A glutamate sits at the heart of this site, on a helix it shares with a tryptophan and an isoleucine. It belongs to our target, a bacterial large polyvalent protein-associated domain-containing protein, possibly just one domain of it.

Here is the target: MVLEELLKHDETFRYQLLSRMVEDCNYYLGYGNRNTRDLWANDEWEQIEIMQALYESFPPEKKPEWLTPDDILGYGERMLTPLGEI

And here is the starting binder, a nanobody: QVQLVESGGGLVQTGDSLRLSCAASGRLSIIRAMGWFRQAPGKERELVAAIVLEDGRTYYADFAKGRFTISRDNAKNMLYLRMSSLKPEDTAVYYCAAKFGPKDTDHALLYLYWGQGTQVTVSS

In silico complex, binder last:
């Protein structure tokens, strides 16, 4: 299972992957024109769910200060909403 | 935003049946699975049952198989849990929850929308 294997990596790897995945979401929503291939997970649902799991894998004192659970929810709501509903 | 509101909990006796309801509202098009979880004092939140919204496929924890049934009413945006043959060990707060994707329905951390919970107490 991809998620289980990702969570076995050390803290530095998980932090860097989470940061990269957030940058991918920002590009996807901006200049990337919602191109799914620019997402690390190559799938909008998997992108958000892996980000959530990586975020929760850190103890509270080691969670990124630049990211909140509400931010991850917001990426999901923006990325998974059909364009006609925006 | 997706909002979830549970109801139907209460105090019942061993052997009774009870039906929990969850009213879902908001932007439901962004979610693909819903589930019921429960948490007893001092224990971790655990899956009771889940349903994939697109195809209706269901999943049950071992303790729930044969006793509990998850179902939904799409027209009313309601999720239900019918519990029968209740036992004192079923005593817990029961939560309705929703997640973006249809996979890994037993992983509580992947559910990002949660109700406030409804207490079920089963006396001996």
């Amino acid at each position: 299972m991809v998620l289980e294997e990702l969570l076995k990596h050390d803290e530095t790897f998980r932090y860097q992957l989470l940061s990269r995945m957030v940058e991918d979401c920002n590009y996807y929503l901006g200049y990337g024109n919602r191109n799914t291939r620019d997402l690390w997970a190559n799938d909008e649902w998997e992108q958000i769910e892996i980000m959530q799991a990586l975020y929760e894998s850190f103890p509270p004192e080691k969670k990124p200060e630049w990211l909140t659970p509400d931010d991850i929810l917001g990426y999901g709501e923006r990325m998974l909403t059909p364009l006609g509903e925006i | 935003q997706v909002q979830l509101v549970e109801s139907g909990g209460g105090l019942v006796q061993t052997g009774d049946s009870l039906r929990l309801s969850c009213a879902a509202s908001g932007r439901l098009s962004i979610i693909r699975a819903m589930g019921w979880f429960r948490q007893a004092p001092g224990k971790e939140r655990e899956l009771v049952a889940a349903i994939v919204l697109e195809d209706g496929r269901t999943y049950y924890a071992d303790f729930a198989k044969g006793r509990f049934t998850i179902s939904r009413d799409n027209a009313k945006n309601m999720l239900y849990l019918r519990m029968s043959s209740l036992k004192p060990e079923d005593t817990a707060v029961y939560y309705c929850a929703a997640k973006f994707g249809p996979k890994d329905t037993d992983h509580a951390l992947l559910y990002l929308y949660w109700g406030q919970g409804t207490q079920v107490t089963v006396s001996s």

Every structure and binding verdict here comes from prediction, not measurement. Numbering is sequential along each chain, with no antibody scheme.

That glutamate is target Glu49. From the binder's CDR3 loop, Lys99 forms a salt bridge with it, the Gly101 backbone hydrogen-bonds to it, and Leu110 rests against it. Each candidate mutates the best binder so far, the parent sequence, and is compared with it.

We begin with p.Ile30Ala, p.Leu110Pro and p.Tyr113Gln, which are predicted to diminish binding sharply. In the parent, Ile30 covers target Glu77 and Leu80, while Tyr113 touches target Leu73 and hydrogen-bonds to Glu77. No reliable pose emerges, but smaller side chains plausibly uncover that patch, and proline may strain the loop.

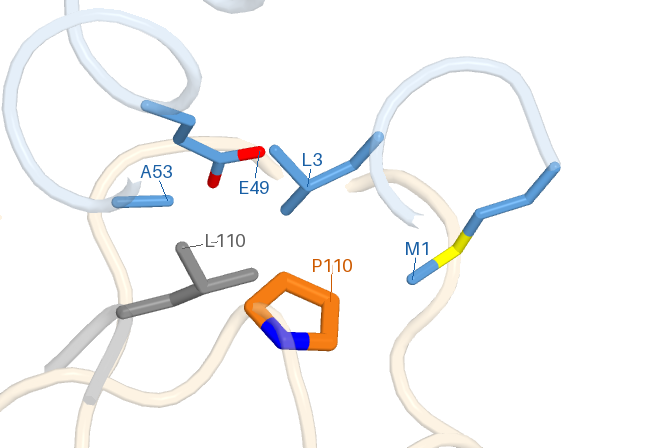
Here is p.Leu110Pro, old side chain gray and new orange, with target Leu3, Glu49 and Ala53 in blue. Throughout, dashed lines are the polar contacts of just the one model drawn; the text follows the consensus of the predictions, so the two can differ.

Next, p.Gly101Ser with p.Asp104Val is predicted to diminish binding greatly. Binder Asp104 has no steady target contact to lose, so a disturbed loop shape around Gly101 is one possibility. The new complex is too uncertain to tell.

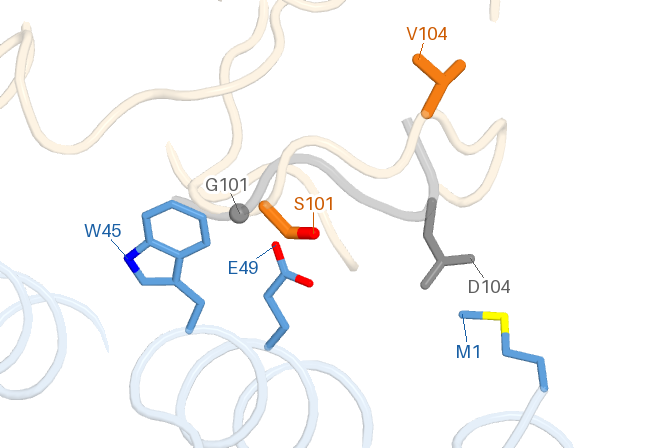
We see p.Gly101Ser and p.Asp104Val with target Met1, Trp45 and Glu49.

Pair p.Phe100Tyr with p.Gly101Ser, and predicted binding is essentially unchanged. The new ring keeps phenylalanine's contacts with target Ile48, Gly76 and Leu80, and serine preserves the backbone bond to target Glu49. Added contacts, including target Trp45, may offset losses in the binder's CDR1 loop. The parent stays.

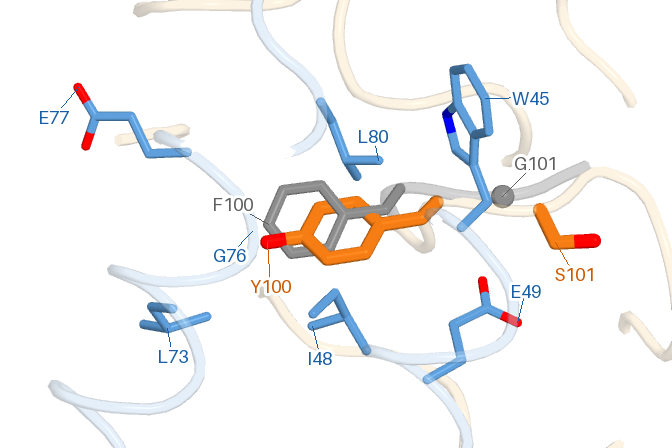
Target Trp45, Ile48, Glu49 and Leu80 accompany p.Phe100Tyr and p.Gly101Ser.

In CDR1, p.Ile30Lys and p.Arg32Trp are predicted to diminish binding severely. Ile30 originally meets target Leu80, and Arg32 lies against target Trp45. A charge beside leucine or a bulky ring beside tryptophan could fit poorly, though we have no dependable structure.

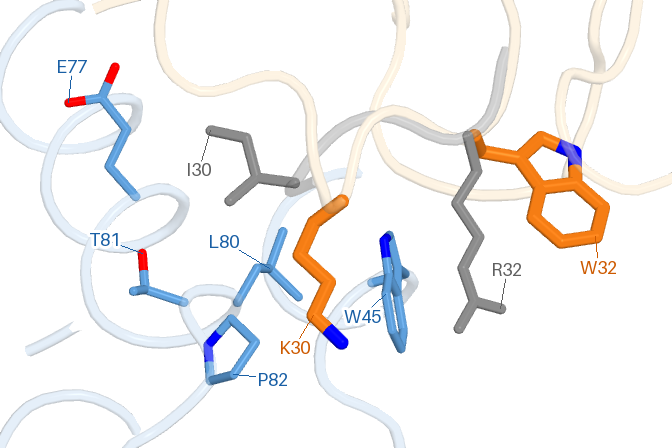
Laid onto the parent pose, p.Ile30Lys and p.Arg32Trp appear with target Trp45 and Leu80.

The combination of p.Arg27Leu and p.Lys99Asn is predicted to diminish binding steeply. It removes the positive partners of target Glu85 and Glu49, respectively. The pose is unresolved, but giving up salt bridges on an acidic surface is a likely cost.

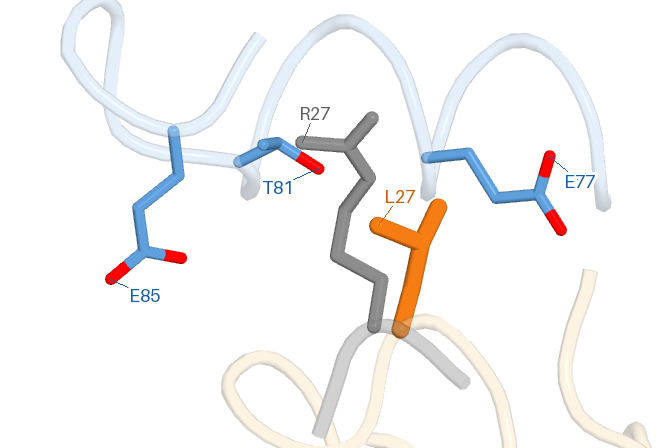
This is p.Arg27Leu with target Glu77, Thr81 and Glu85.

Then come p.Phe100His and p.Leu112Gln, predicted to diminish binding heavily. Binder Phe100 rests on target Ile48 and Leu80, and Leu112 on target Leu73. No convincing complex is modelled, but polar replacements probably suit this greasy patch poorly.

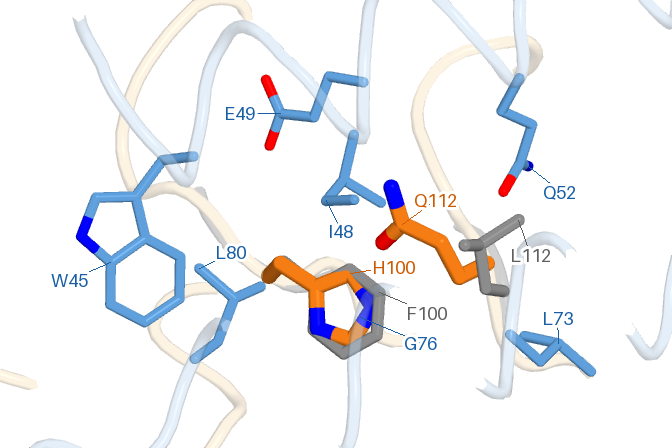
Target Ile48, Leu73 and Leu80 appear with p.Phe100His and p.Leu112Gln.

With p.Arg27Lys and p.Gly101Phe, predicted binding is greatly diminished. Lysine keeps the charge but may miss target Glu85, while phenylalanine may crowd the backbone's approach to target Glu49. Without a credible pose, both remain guesses.

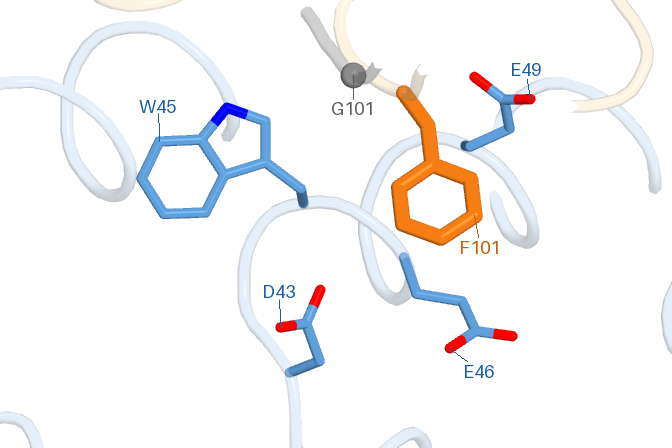
Here p.Gly101Phe appears with target Trp45, Glu46 and Glu49.

Now take p.Gly101Ser and p.Leu110Phe, predicted to diminish binding strongly. Both original residues meet target Glu49, and the candidate cannot be placed reliably. Serine is tolerated alongside binder Tyr100, so suspicion falls on the bulky ring at 110, although nothing isolates it.

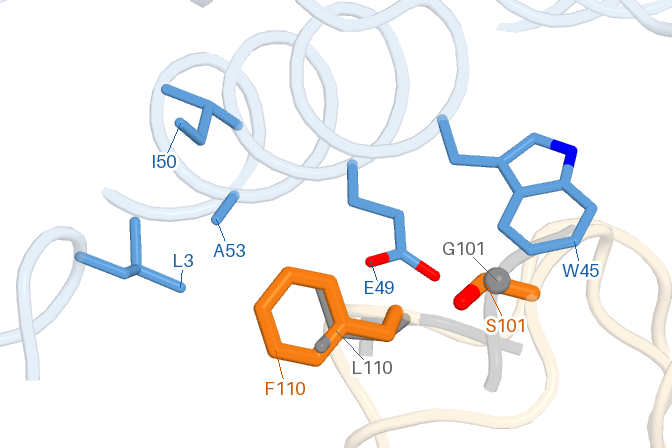
Target Leu3, Glu49 and Ala53 are drawn with p.Leu110Phe and p.Gly101Ser.

Together, p.Arg27Gln and p.Arg32Tyr are predicted to diminish binding drastically. The arginines reach target Glu85 and Trp45, and both replacements are neutral. Their new contacts are uncertain, but CDR1 may miss its positive charge.

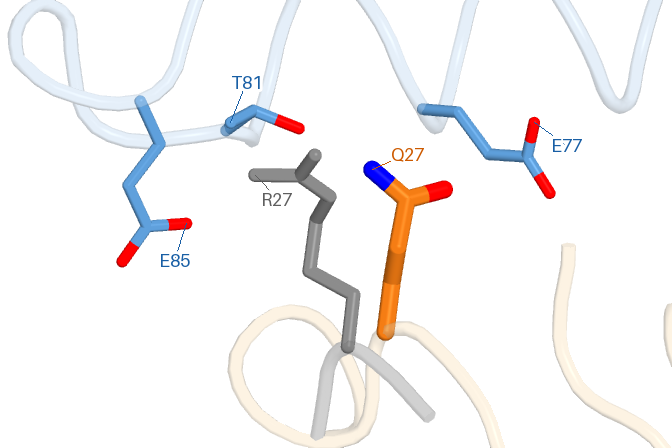
We see p.Arg27Gln with target Glu77, Thr81 and Glu85.

The trio p.Arg27Phe, p.Leu109Phe and p.Leu112Val is predicted to boost binding. Binder Phe109 keeps target Glu56, adds Ala53 and makes a backbone hydrogen bond to Gln52. The smaller Val112 still reaches target Leu73, which binder Phe100 now touches too. These gains apparently outweigh the lost salt bridge to target Glu85. This becomes the parent sequence.

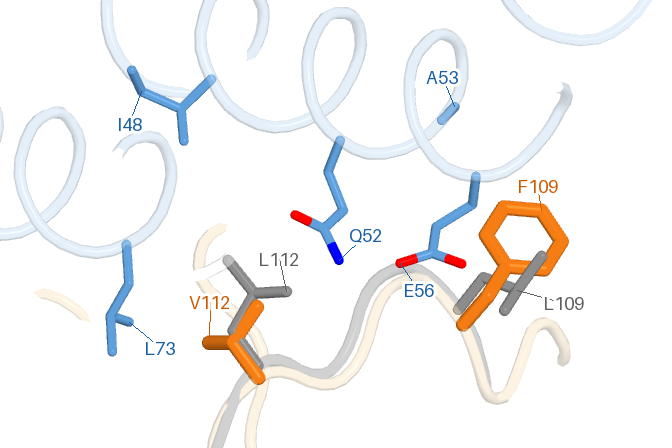
Here are p.Leu109Phe and p.Leu112Val with target Gln52, Ala53, Glu56 and Leu73.

From there, p.Phe27Arg and p.Phe109Val are predicted to boost binding. Arginine recovers target Thr81 and the Glu85 salt bridge. Valine keeps the backbone bond to target Gln52 and the contact with Glu56, suggesting that neither needs a ring. Both mutations carry forward, along with Val112.

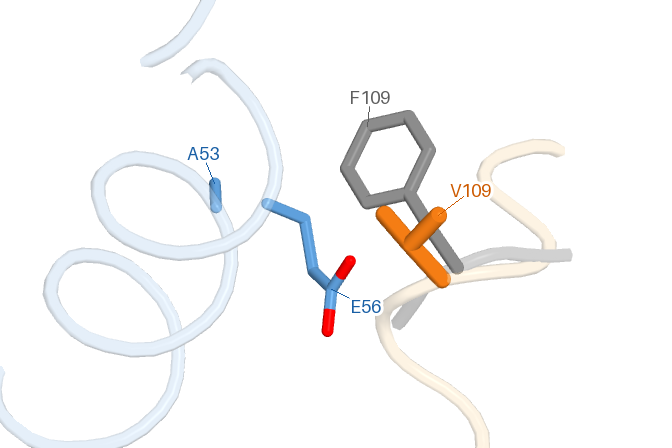
This is p.Phe109Val with target Ala53 and Glu56.

Introducing p.Arg27Lys, p.Phe100Met and p.Tyr113Phe is predicted to diminish binding sharply. Methionine keeps some nonpolar contacts but lacks the backbone bonds to target Trp45 and Glu49 that Phe100 makes in this parent. Binder Phe113 has no hydroxyl for target Glu77, which now pairs with binder Lys27. The pose shifts, so the damage may be shared.

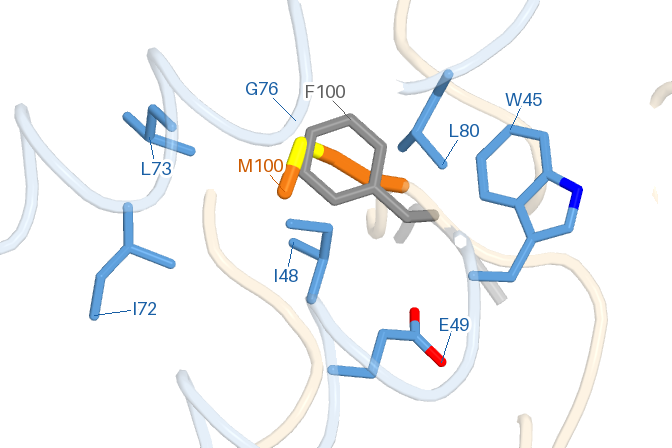
Target Ile48, Leu73 and Leu80 accompany p.Phe100Met.

The neighbours p.His107Arg and p.Ala108Glu are predicted to boost binding. Where histidine has no lasting contact, arginine's long side chain reaches target Leu3, perhaps extending the interface. Binder position 108 holds no steady contact before or after, leaving its role unexplained. Both join the parent sequence.

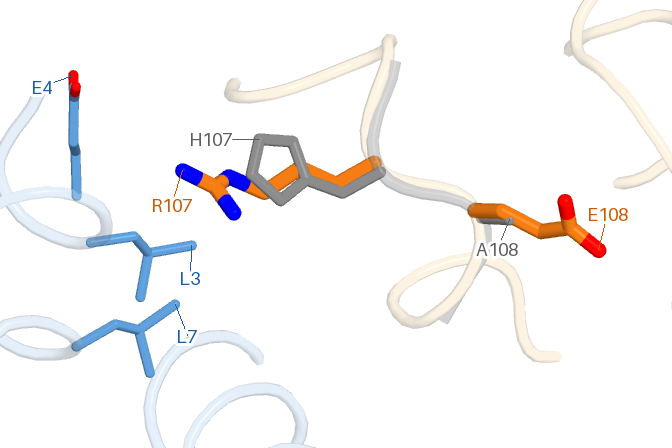
We see p.His107Arg and p.Ala108Glu with target Leu3, Glu4 and Leu7.

Apply p.Arg107His and p.Val109Leu, and predicted binding is greatly diminished. Histidine only grazes target Leu3, while leucine keeps valine's contacts, and binder Ile30 loses target Thr81. This hints that Arg107 matters, though such modest changes hardly explain so large a drop.

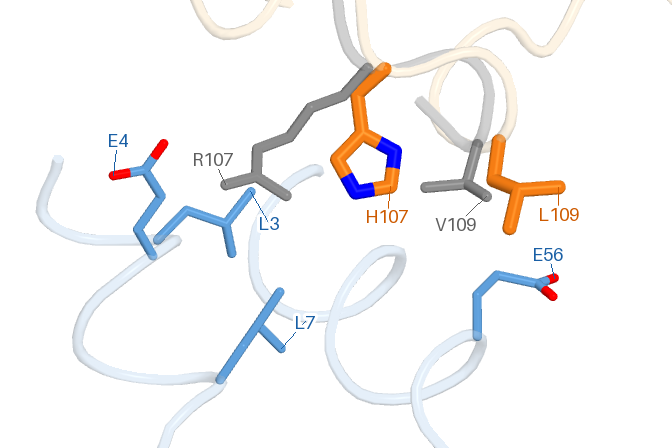
Here are p.Val109Leu and p.Arg107His with target Leu3 and Glu56.

Back in CDR1, p.Ser29Gly and p.Ile30Phe are predicted to diminish binding severely. Glycine gains a backbone hydrogen bond with target Leu83, and phenylalanine trades target Thr81 for Pro82. But binder Arg27 loses target Thr81 and Glu85, so the loop seems to buy new contacts at the expense of better ones.

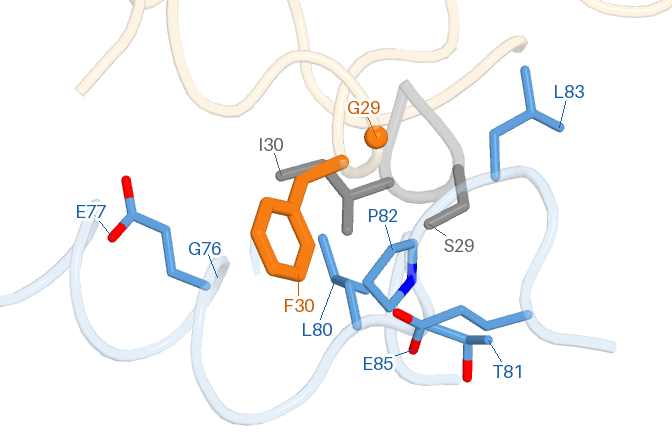
Target Leu80, Pro82, Leu83 and Glu85 appear with p.Ile30Phe and p.Ser29Gly.

A candidate carrying p.Phe100Leu and p.Gly101Ser has strongly diminished predicted binding. No trustworthy pose results. Leucine is nonpolar, but may not replace a flat ring spanning target Ile48, Leu73, Gly76 and Leu80, and serine could contribute too.

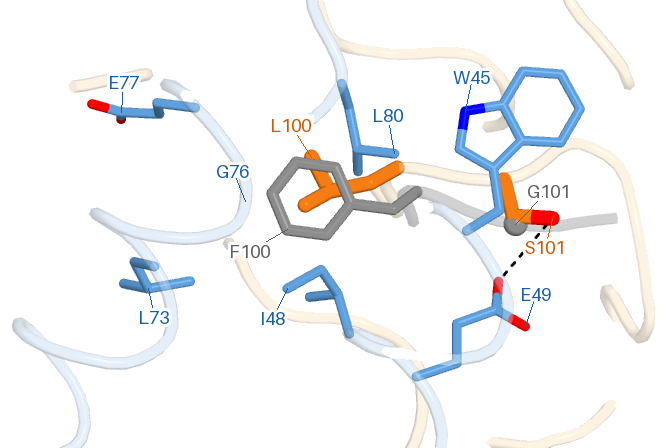
We see p.Phe100Leu and p.Gly101Ser with target Ile48, Glu49, Leu73 and Leu80.

The mutations p.Asp104Ala, p.Val112Thr and p.Tyr113Pro are predicted to diminish binding steeply. In this parent, Asp104 touches target Leu3, and the other two cover target Leu73. The new arrangement is uncertain, but threonine brings polarity to a greasy spot, and proline cannot supply tyrosine's hydrogen bond to target Glu77.

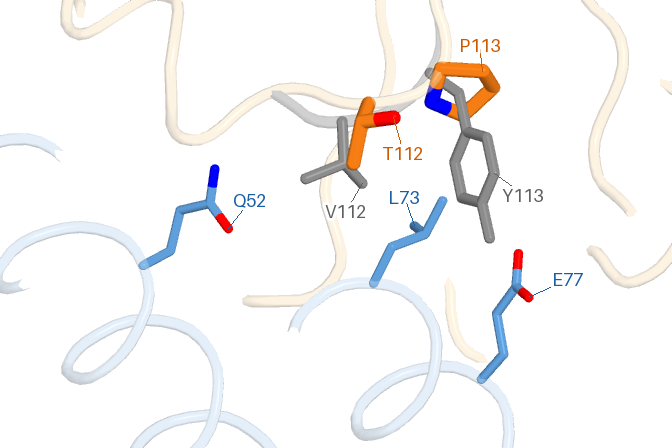
Laid onto the parent pose, p.Val112Thr and p.Tyr113Pro appear with target Gln52, Leu73 and Glu77.

The best design therefore carries p.His107Arg, p.Ala108Glu, p.Leu109Val and p.Leu112Val. Together they are predicted to boost binding greatly over the start, with a confidently modelled interface.

Its sequence is: QVQLVESGGGLVQTGDSLRLSCAASGRLSIIRAMGWFRQAPGKERELVAAIVLEDGRTYYADFAKGRFTISRDNAKNMLYLRMSSLKPEDTAVYYCAAKFGPKDTDREVLYVYWGQGTQVTVSS

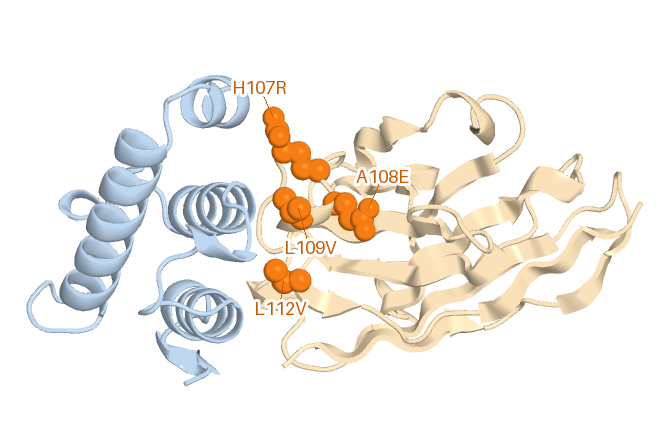
The whole complex shows the target in pale blue, the binder in pale orange and side chains changed from the start as orange spheres.

So what does this target want? The predictions favor an aromatic ring, phenylalanine or perhaps tyrosine, at binder position 100, with Ile30, Val112 and Tyr113 covering the patch around target Leu73, Glu77 and Leu80. They favor positive partners for the target's glutamates: Arg27 for Glu85, Lys99 for Glu49 and Lys103 for Glu46. In the binder's CDR3, they prefer a long arginine at 107 and a compact valine at 109.

Because the mutations come in groups, the warnings are inferences. The predictions lean against large rings at binder positions 30, 101 and 110, proline at 110 or 113, and polar or charged replacements over the nonpolar patch.